# Nanobody design against a PadR family regulator

The target was a PadR family transcriptional regulator from Haloarculaceae.

Target sequence: MAKEDRQQQVLQFLAEYDLALPPRAIYRNLRLHYNITFGYSSVDNYLDEFVEEGLCDRVDPEKLEERELVSLPSGRTHRAYYIITEKGRDKLSD

Starting nanobody, numbered sequentially along the chain: QVQLQQSGGGLVQAGGSLRLSCAASGRISDSYAFGWFRQAPGKEREFVGGIRLRNGLLTYADSVRGRFTISRDDAKATVYLQMNSLKPEDTAVYYCATGRVNGSDYDESDYDIWGQGTQVTVSS

Backbone model:
């Protein structure tokens, strides 16, 4: 499976659930429900690439409890949750 | 064509509260957000806060976080801005807008449809 196909699976999952999730929850759902064969580190790397491309945002989970999206500072990955952007959804419609 | 009708606003003393309304004339796509912006005399228009229609998630400018609250009534196609603990620096014309936000919620260029504006004046 090509890297682009694997990236599409990750992005598609995020679009279907429309949730902000930590990488471990994203990986676990992909393993259990999408039967992926690639590992956690690949998922983590794809999420970083999505953020760099504007396809996902890194958000503060504590603010999310208050239903507020607060972007984390650039490069901050510790305890980050990931949510797809509308640009990310557009990528899937290509 | 969808239009946005604003209501509310007016004069209030510092520490007071106001509620602004923004009613859409028809249905708005779930890919859209509603945003509140404001423009004080001699200043550039700035983002106040917004709500994404797909998931109901909120964004606030730092200057209003904790004092302003955004809510919506989907049955009435209306978005509200509840402004509490108002300060003289909140004095501005307030605009609601809607559009397809592809990047950050702060980018006013993503907002296609704008309300007419409502004056809010906070006296000390």
């Amino acid at each position: 499976m090509a890297k682009e196909d694997r990236q599409q699976q990750v992005l598609q999952f995020l679009a279907e659930y429309d949730l902000a999730l930590p990488p471990r929850a994203i990986y676990r759902n992909l393993r259990l429900h999408y039967n992926i064969t690639f590992g956690y580190s690949s998922v983590d790397n794809y999420l970083d690439e999505f953020v760099e491309e504007g396809l996902c945002d890194r958000v503060d989970p504590e603010k999310l409890e208050e239903r507020e999206l607060v972007s984390l500072p650039s490069g901050r990955t510790h305890r980050a949750y990931y949510i797809i952007t509308e640009k990310g959804r557009d990528k899937l419609s290509d | 064509q969808v239009q946005l009708q604003q209501s509310g606003g007016g004069l209030v003393q510092a520490g007071g509260s106001l509620r602004l309304s923004c009613a859409a004339s028809g249905r708005i796509s779930d890919s859209y957000a509603f945003g509140w912006f404001r423009q004080a005399p001699g200043k550039e228009r700035e983002f106040v806060g917004g709500i994404r229609l797909r998931n109901g998630l909120l964004t606030y400018a730092d200057s209003v976080r904790g004092r302003f609250t955004i809510s919506r009534d989907d049955a009435k196609a209306t978005v509200y801005l509840q402004m509490n603990s108002l300060k003289p620096e909140d004095t501005a014309v307030y605009y609601c807008a809607t559009g397809r936000v592809n990047g950050s919620d702060y980018d006013e260029s993503d907002y296609d449809i704008w309300g007419q504006g409502t004056q809010v004046t906070v006296s000390s």

All structures and binding effects described here were computed, not measured.

## Step 1: N102Y

The N102Y variant's predicted binding paralleled that of the reference, the best design so far, which was therefore kept. In CDR3, N102 had only grazed target E86 and K87. Tyrosine packed against both and hydrogen-bonded to target D90, yet these contacts brought no clear advantage.

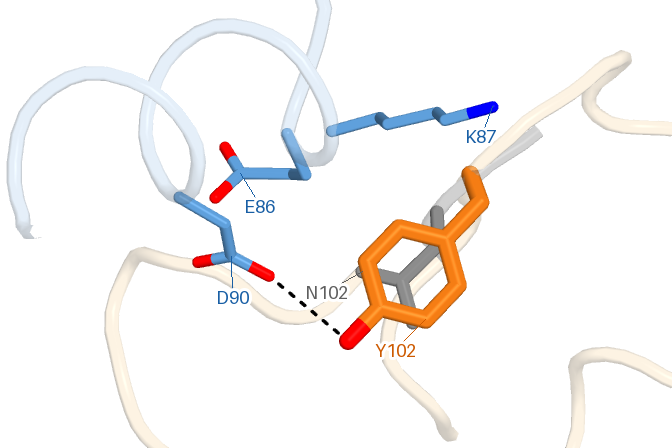
N102Y near target E86, K87 and D90, with the old side chain gray, the new one orange and target residues blue. Here and below, any dashes link polar atoms that lie close in one sampled model; the text follows the consensus of the predictions, so the two can differ.

## Step 2: L58I and R100L

Scoring L58I with R100L suggested far poorer binding, and the pair was dropped. L58 in CDR2 had paired its backbone with target R67 and L69, while R100 in CDR3 had formed salt bridges with target E86 and D90. The variant could not be placed reliably. Losing the positive charge was a plausible cause, but neither mutation was tested alone.

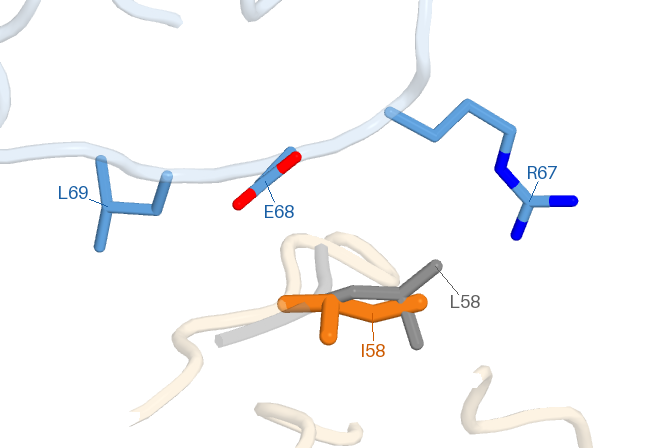
L58I beside target R67, E68 and L69.

## Step 3: R54N

Incorporating R54N was predicted to reduce affinity sharply, so arginine stayed. R54 in CDR2 had packed against target D18 and R89 and formed a salt bridge with E86. The variant had no dependable binding position, suggesting that the bridge and packing outweighed any repulsion from R89.

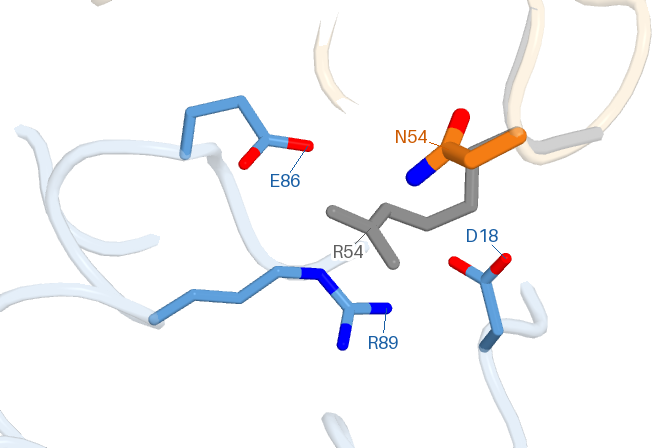
R54N laid onto the earlier pose, with target D18, E86 and R89.

## Step 4: G56R

The G56R variant far outperformed the reference in predicted binding and replaced it. This CDR2 position went from brushing target R67 to brushing L69, but the whole binder shifted. Binder N55 now packed against target L69 and I83, and binder L57 against target D57. Binder L57 and L58 lost their contacts with R67, and R52 left L69. The gain probably came from the new pose, since R56 itself touched so little.

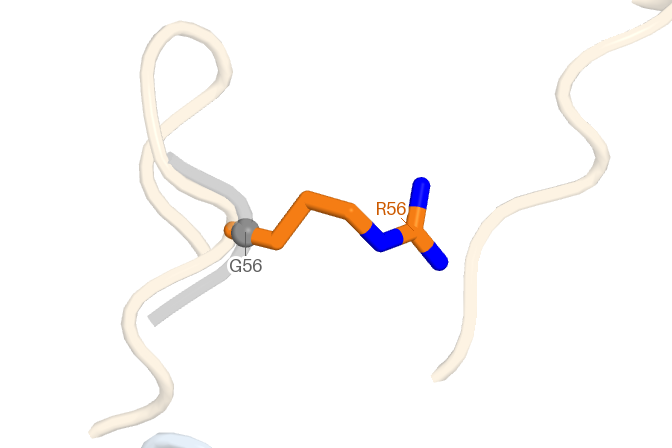
G56R with the old binder laid onto the new pose and no target residue close enough to draw.

## Step 5: N55F

Scoring N55F suggested much poorer binding, and it was rejected. Phenylalanine kept this CDR2 residue's packing against target L69 and I83 and also reached D18. Pressing a bulky nonpolar ring against that carboxylate may have cost more than the added contact returned.

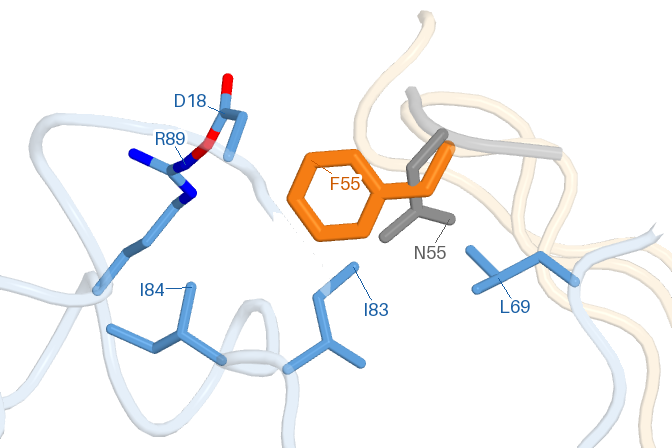
N55F among target D18, L69, I83, I84 and R89.

## Step 6: R52K

Incorporating R52K was predicted to boost affinity, and the variant became the reference. Lysine preserved this CDR2 position's salt bridge with target D57 but gave up packing against T85. Its smaller charged tip may have fitted better, although the contacts alone did not explain the gain.

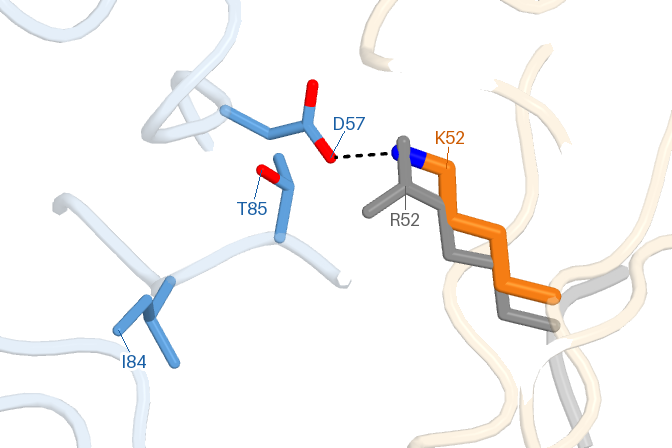
R52K near target D57, I84 and T85.

## Step 7: R56S

The R56S variant fell far below the reference in modelled binding and was discarded. Serine grazed target R67, as glycine had, and the binder shifted toward its starting arrangement. Binder L57 and L58 returned to R67, K52 lost its bridge to target D57, and N55 left L69 and I83. This supported an indirect role for R56 in setting the pose.

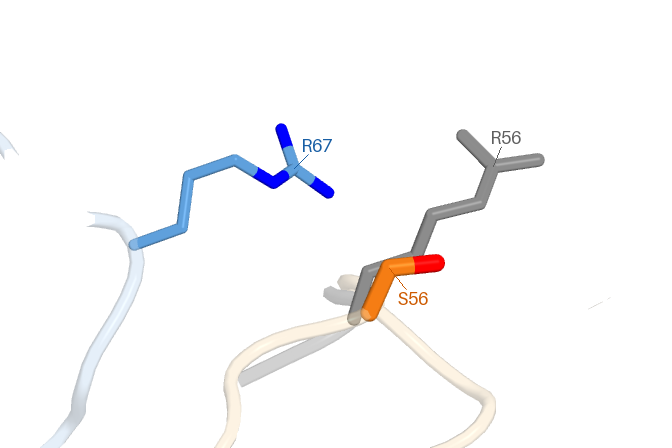
R56S near target R67, with the old binder laid onto the new pose.

## Step 8: S31Y and K52R

Scoring S31Y with K52R suggested far poorer binding, so neither was kept. S31 in CDR1 had packed against target E86, which tyrosine only skimmed. R52 retained the bridge to target D57 and regained T85. Reversing step 6 accounted for some of the loss, and its greater size suggested that tyrosine also contributed.

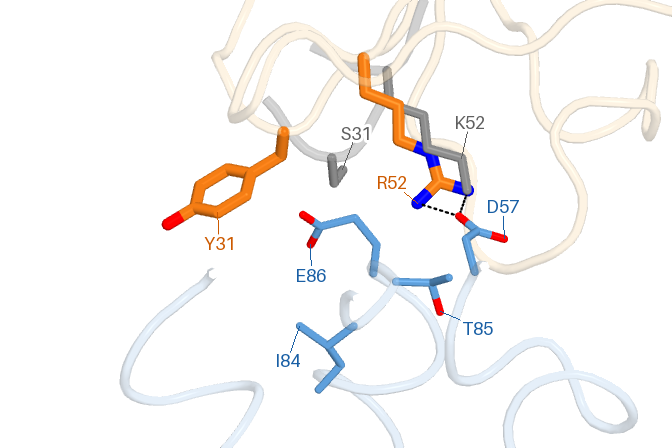
K52R and S31Y with target D57, I84, T85 and E86.

## Step 9: L58F

Incorporating L58F was not expected to alter affinity appreciably, and leucine stayed. Phenylalanine preserved the backbone pairing with target L69 and S71 but lost V70 packing and a further hydrogen bond to S71. Binder D62 gained a hydrogen bond to the target S74 backbone. Pairing through the main chain may explain why the larger side chain was tolerated.

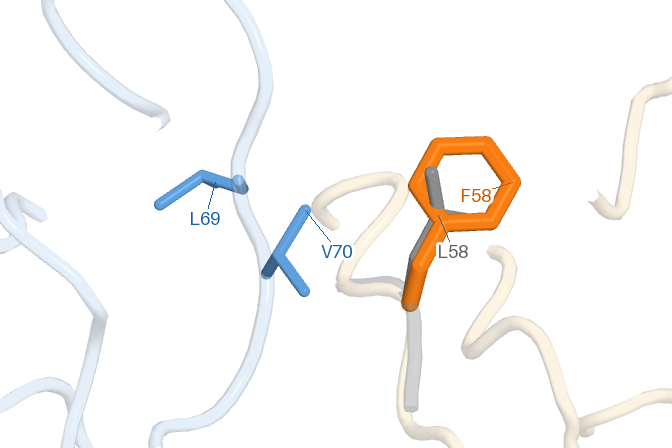
L58F beside target L69 and V70.

## Step 10: D110S

The D110S variant roughly matched the reference in predicted binding and was not adopted. Neither residue at this CDR3 position made lasting contact with the target, so the charge probably mattered little to the interface.

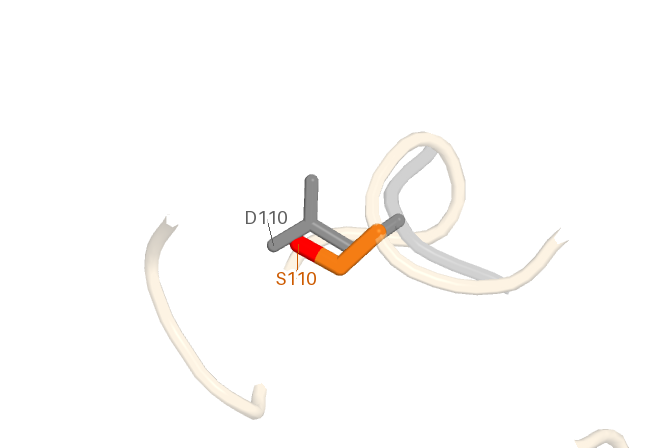
D110S, with no target residue close enough to draw.

## Step 11: T59H

Scoring T59H suggested much poorer binding, and threonine was retained. T59 in CDR2 had packed against and hydrogen-bonded to target S71. Histidine instead bonded to the target L69 backbone and packed against V70. The binder shifted, and despite some new contacts it lost K52's salt bridge and N55's packing on L69 and I83. The ring apparently could not replace the small hydroxyl-bearing side chain.

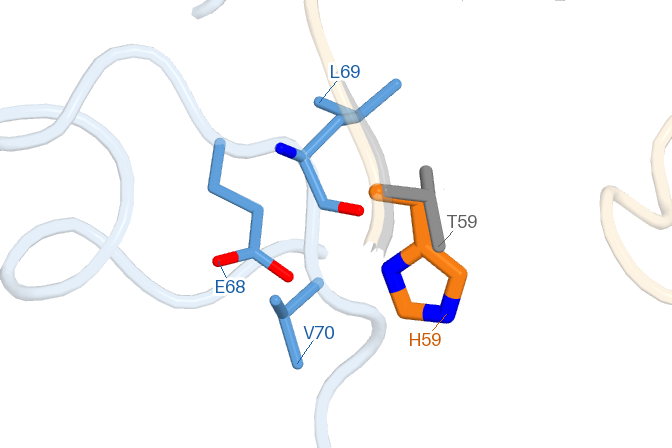
T59H with target E68, L69 and V70, the old binder laid onto the new pose.

## Step 12: N55I

Incorporating N55I was predicted to reduce affinity, so it was set aside. Like phenylalanine, isoleucine kept target L69 and I83 and added packing against D18. The loss was smaller, but again suggested that a compact polar residue suited this partly charged site.

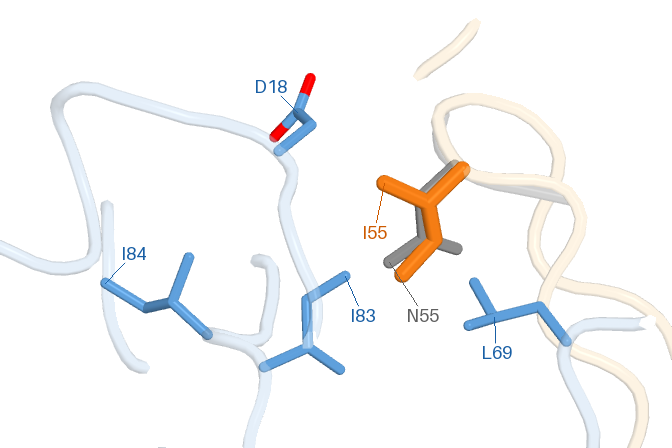
N55I among target D18, L69, I83 and I84.

## Step 13: L57W

The L57W variant badly underperformed the reference in predicted binding and was rejected. Leucine in CDR2 had packed against target D57, L69 and V70, whereas tryptophan lay against L64, R67, L69 and I83. The binder shifted, restoring L58's backbone pairing with target R67 while breaking K52's salt bridge and N55's packing. The indole was probably too large for leucine's site.

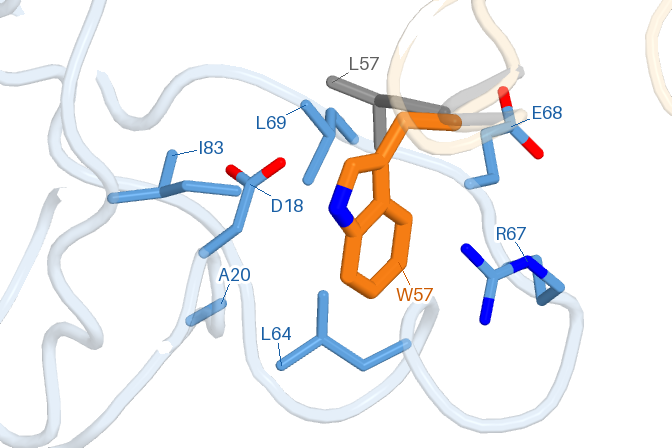
L57W with target D18, A20, L64, R67, E68, L69 and I83, the old binder laid onto the new pose.

## Step 14: N102S and S104N

Scoring N102S with S104N suggested better binding, and this CDR3 pair entered the reference. N102 had only grazed target K87. S102 packed against it, and its backbone hydrogen-bonded to T85 and to the backbones of E86 and K87. Position 104, previously without a stable contact, now bonded to the target V51 and C56 backbones and packed against G54. Binder L57 also gained packing on target S71. The new hydrogen bonds probably anchored CDR3, though the two mutations' shares could not be separated.

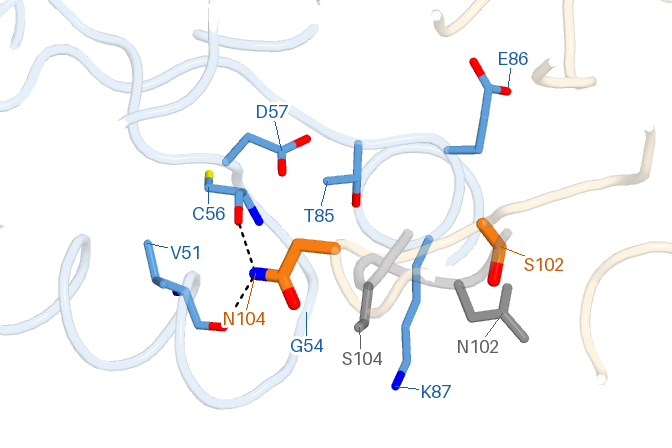
N102S and S104N with target V51, G54, C56, D57, T85, E86 and K87.

## Step 15: L57Q

Incorporating L57Q was predicted to reduce affinity, and leucine remained. Glutamine hydrogen-bonded to target D57 and S71 and still packed against L69, but lost V70. Binder K52 lost its salt bridge, N55 left target I83, and R54 stopped packing on R89. The new polar contacts apparently did not repay these losses.

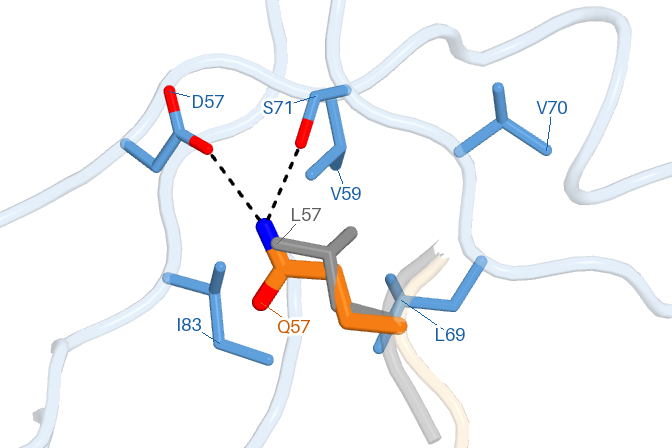
L57Q among target D57, V59, L69, V70, S71 and I83.

## Step 16: S31G and R54Y

The S31G and R54Y variant trailed the reference widely in modelled binding and was dropped. Glycine lost serine's contact with target E86. Y54 still packed against E86 but could not form a salt bridge, and binder R100 lost its bridge to E86 too. The result fitted the need for arginine suggested by step 3, although S31G may have shared the blame.

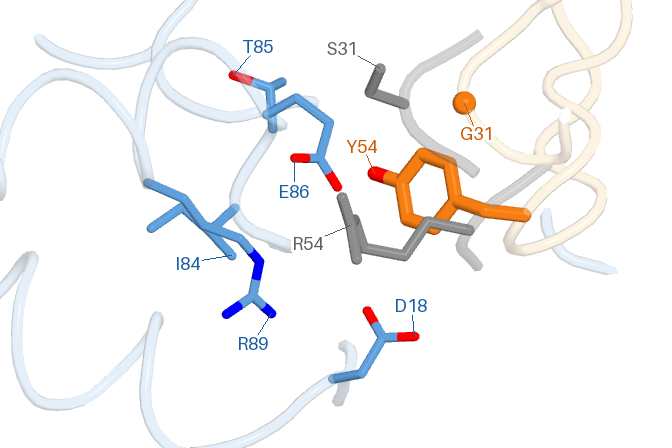
R54Y and S31G with target D18, I84, T85, E86 and R89.

## Step 17: N55Y and T59N

Scoring N55Y with T59N suggested poorer binding, so the reference stood. Y55 kept target I83, traded L69 for D18 and hydrogen-bonded to R89. N59 packed against target S71 without threonine's hydrogen bond. Binder N104 also lost its contacts with target V51 and G54. Either mutation could have caused the decline.

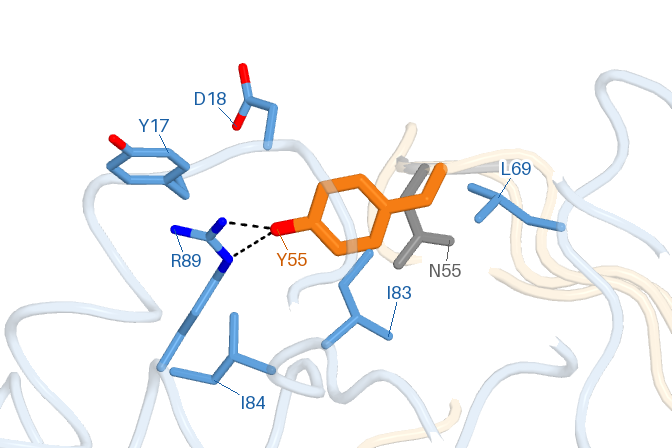
N55Y among target Y17, D18, L69, I83, I84 and R89.

## Step 18: S31K and N55W

Incorporating S31K with N55W was predicted to reduce affinity greatly, and both were discarded. K31 packed against target E86, as serine had, without forming a salt bridge. W55 kept target L69 and I83 and both packed against and hydrogen-bonded to D18. Binder L57 lost target V70 and S71, and S102 lost its bond to T85. Crowding at position 55 would fit the earlier results, but its effect was not isolated.

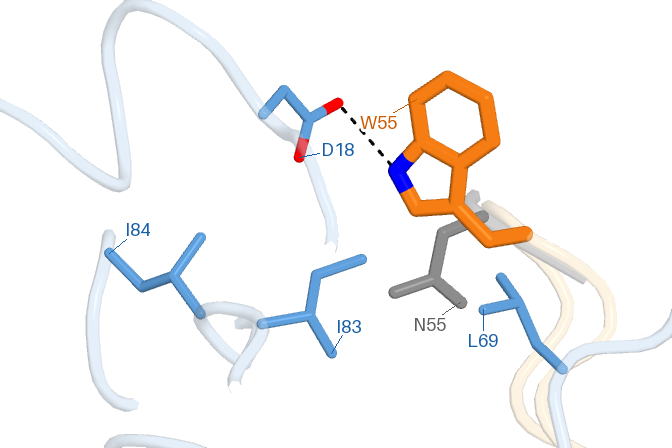
N55W among target D18, L69, I83 and I84.

## Step 19: L57Y

The L57Y variant underperformed the reference in predicted binding and was not kept. Tyrosine retained target D57, L69 and S71, exchanged V70 for V59 and bonded to the R58 backbone. Binder D62 and R65 gained contacts, but N55 left target I83 and T59 lost its bond to S71. As with tryptophan and glutamine, replacing leucine seemed to unsettle its neighbors.

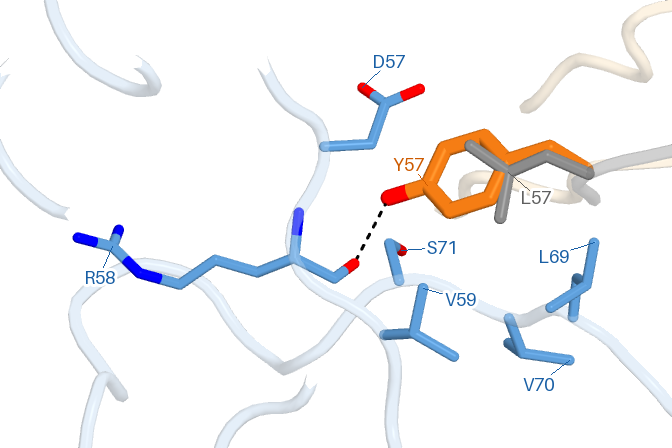
L57Y among target D57, R58, V59, L69, V70 and S71.

## The final design and what the target favored

The best design came from step 14 and carried R52K, G56R, N102S and S104N. It had a confidently modelled interface and far better predicted binding than the start.

Final nanobody: QVQLQQSGGGLVQAGGSLRLSCAASGRISDSYAFGWFRQAPGKEREFVGGIKLRNRLLTYADSVRGRFTISRDDAKATVYLQMNSLKPEDTAVYYCATGRVSGNDYDESDYDIWGQGTQVTVSS

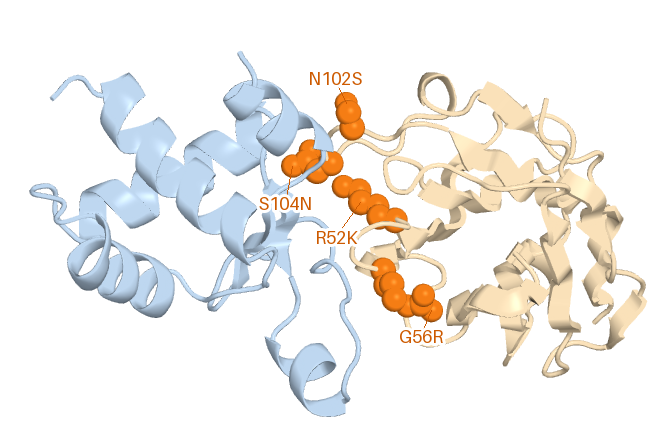
The final complex, with the target pale blue, the binder pale orange and side chains that differ from the start as orange spheres.

The predictions favored positive charges facing the target's acidic residues: lysine at binder position 52 for target D57, arginine at 54 for E86, and arginine at 100 for E86 and D90, though R100 was never changed alone. Arginine at 56 appeared to set the pose while making little contact.

Along the target's L69 to S71 stretch, they favored asparagine at binder position 55, leucine at 57 and threonine at 59. Position 58 paired through its backbone and accepted leucine or phenylalanine. In CDR3, serine at 102 and asparagine at 104 together supplied hydrogen bonds, largely to the target backbone.

The predictions argued against larger or nonpolar residues at 55, aromatic or polar replacements at 57, histidine at 59, and losing arginine at 54 or 56. Extra contacts were a poor guide, especially when they came at the expense of K52's salt bridge or N55's packing against target L69 and I83.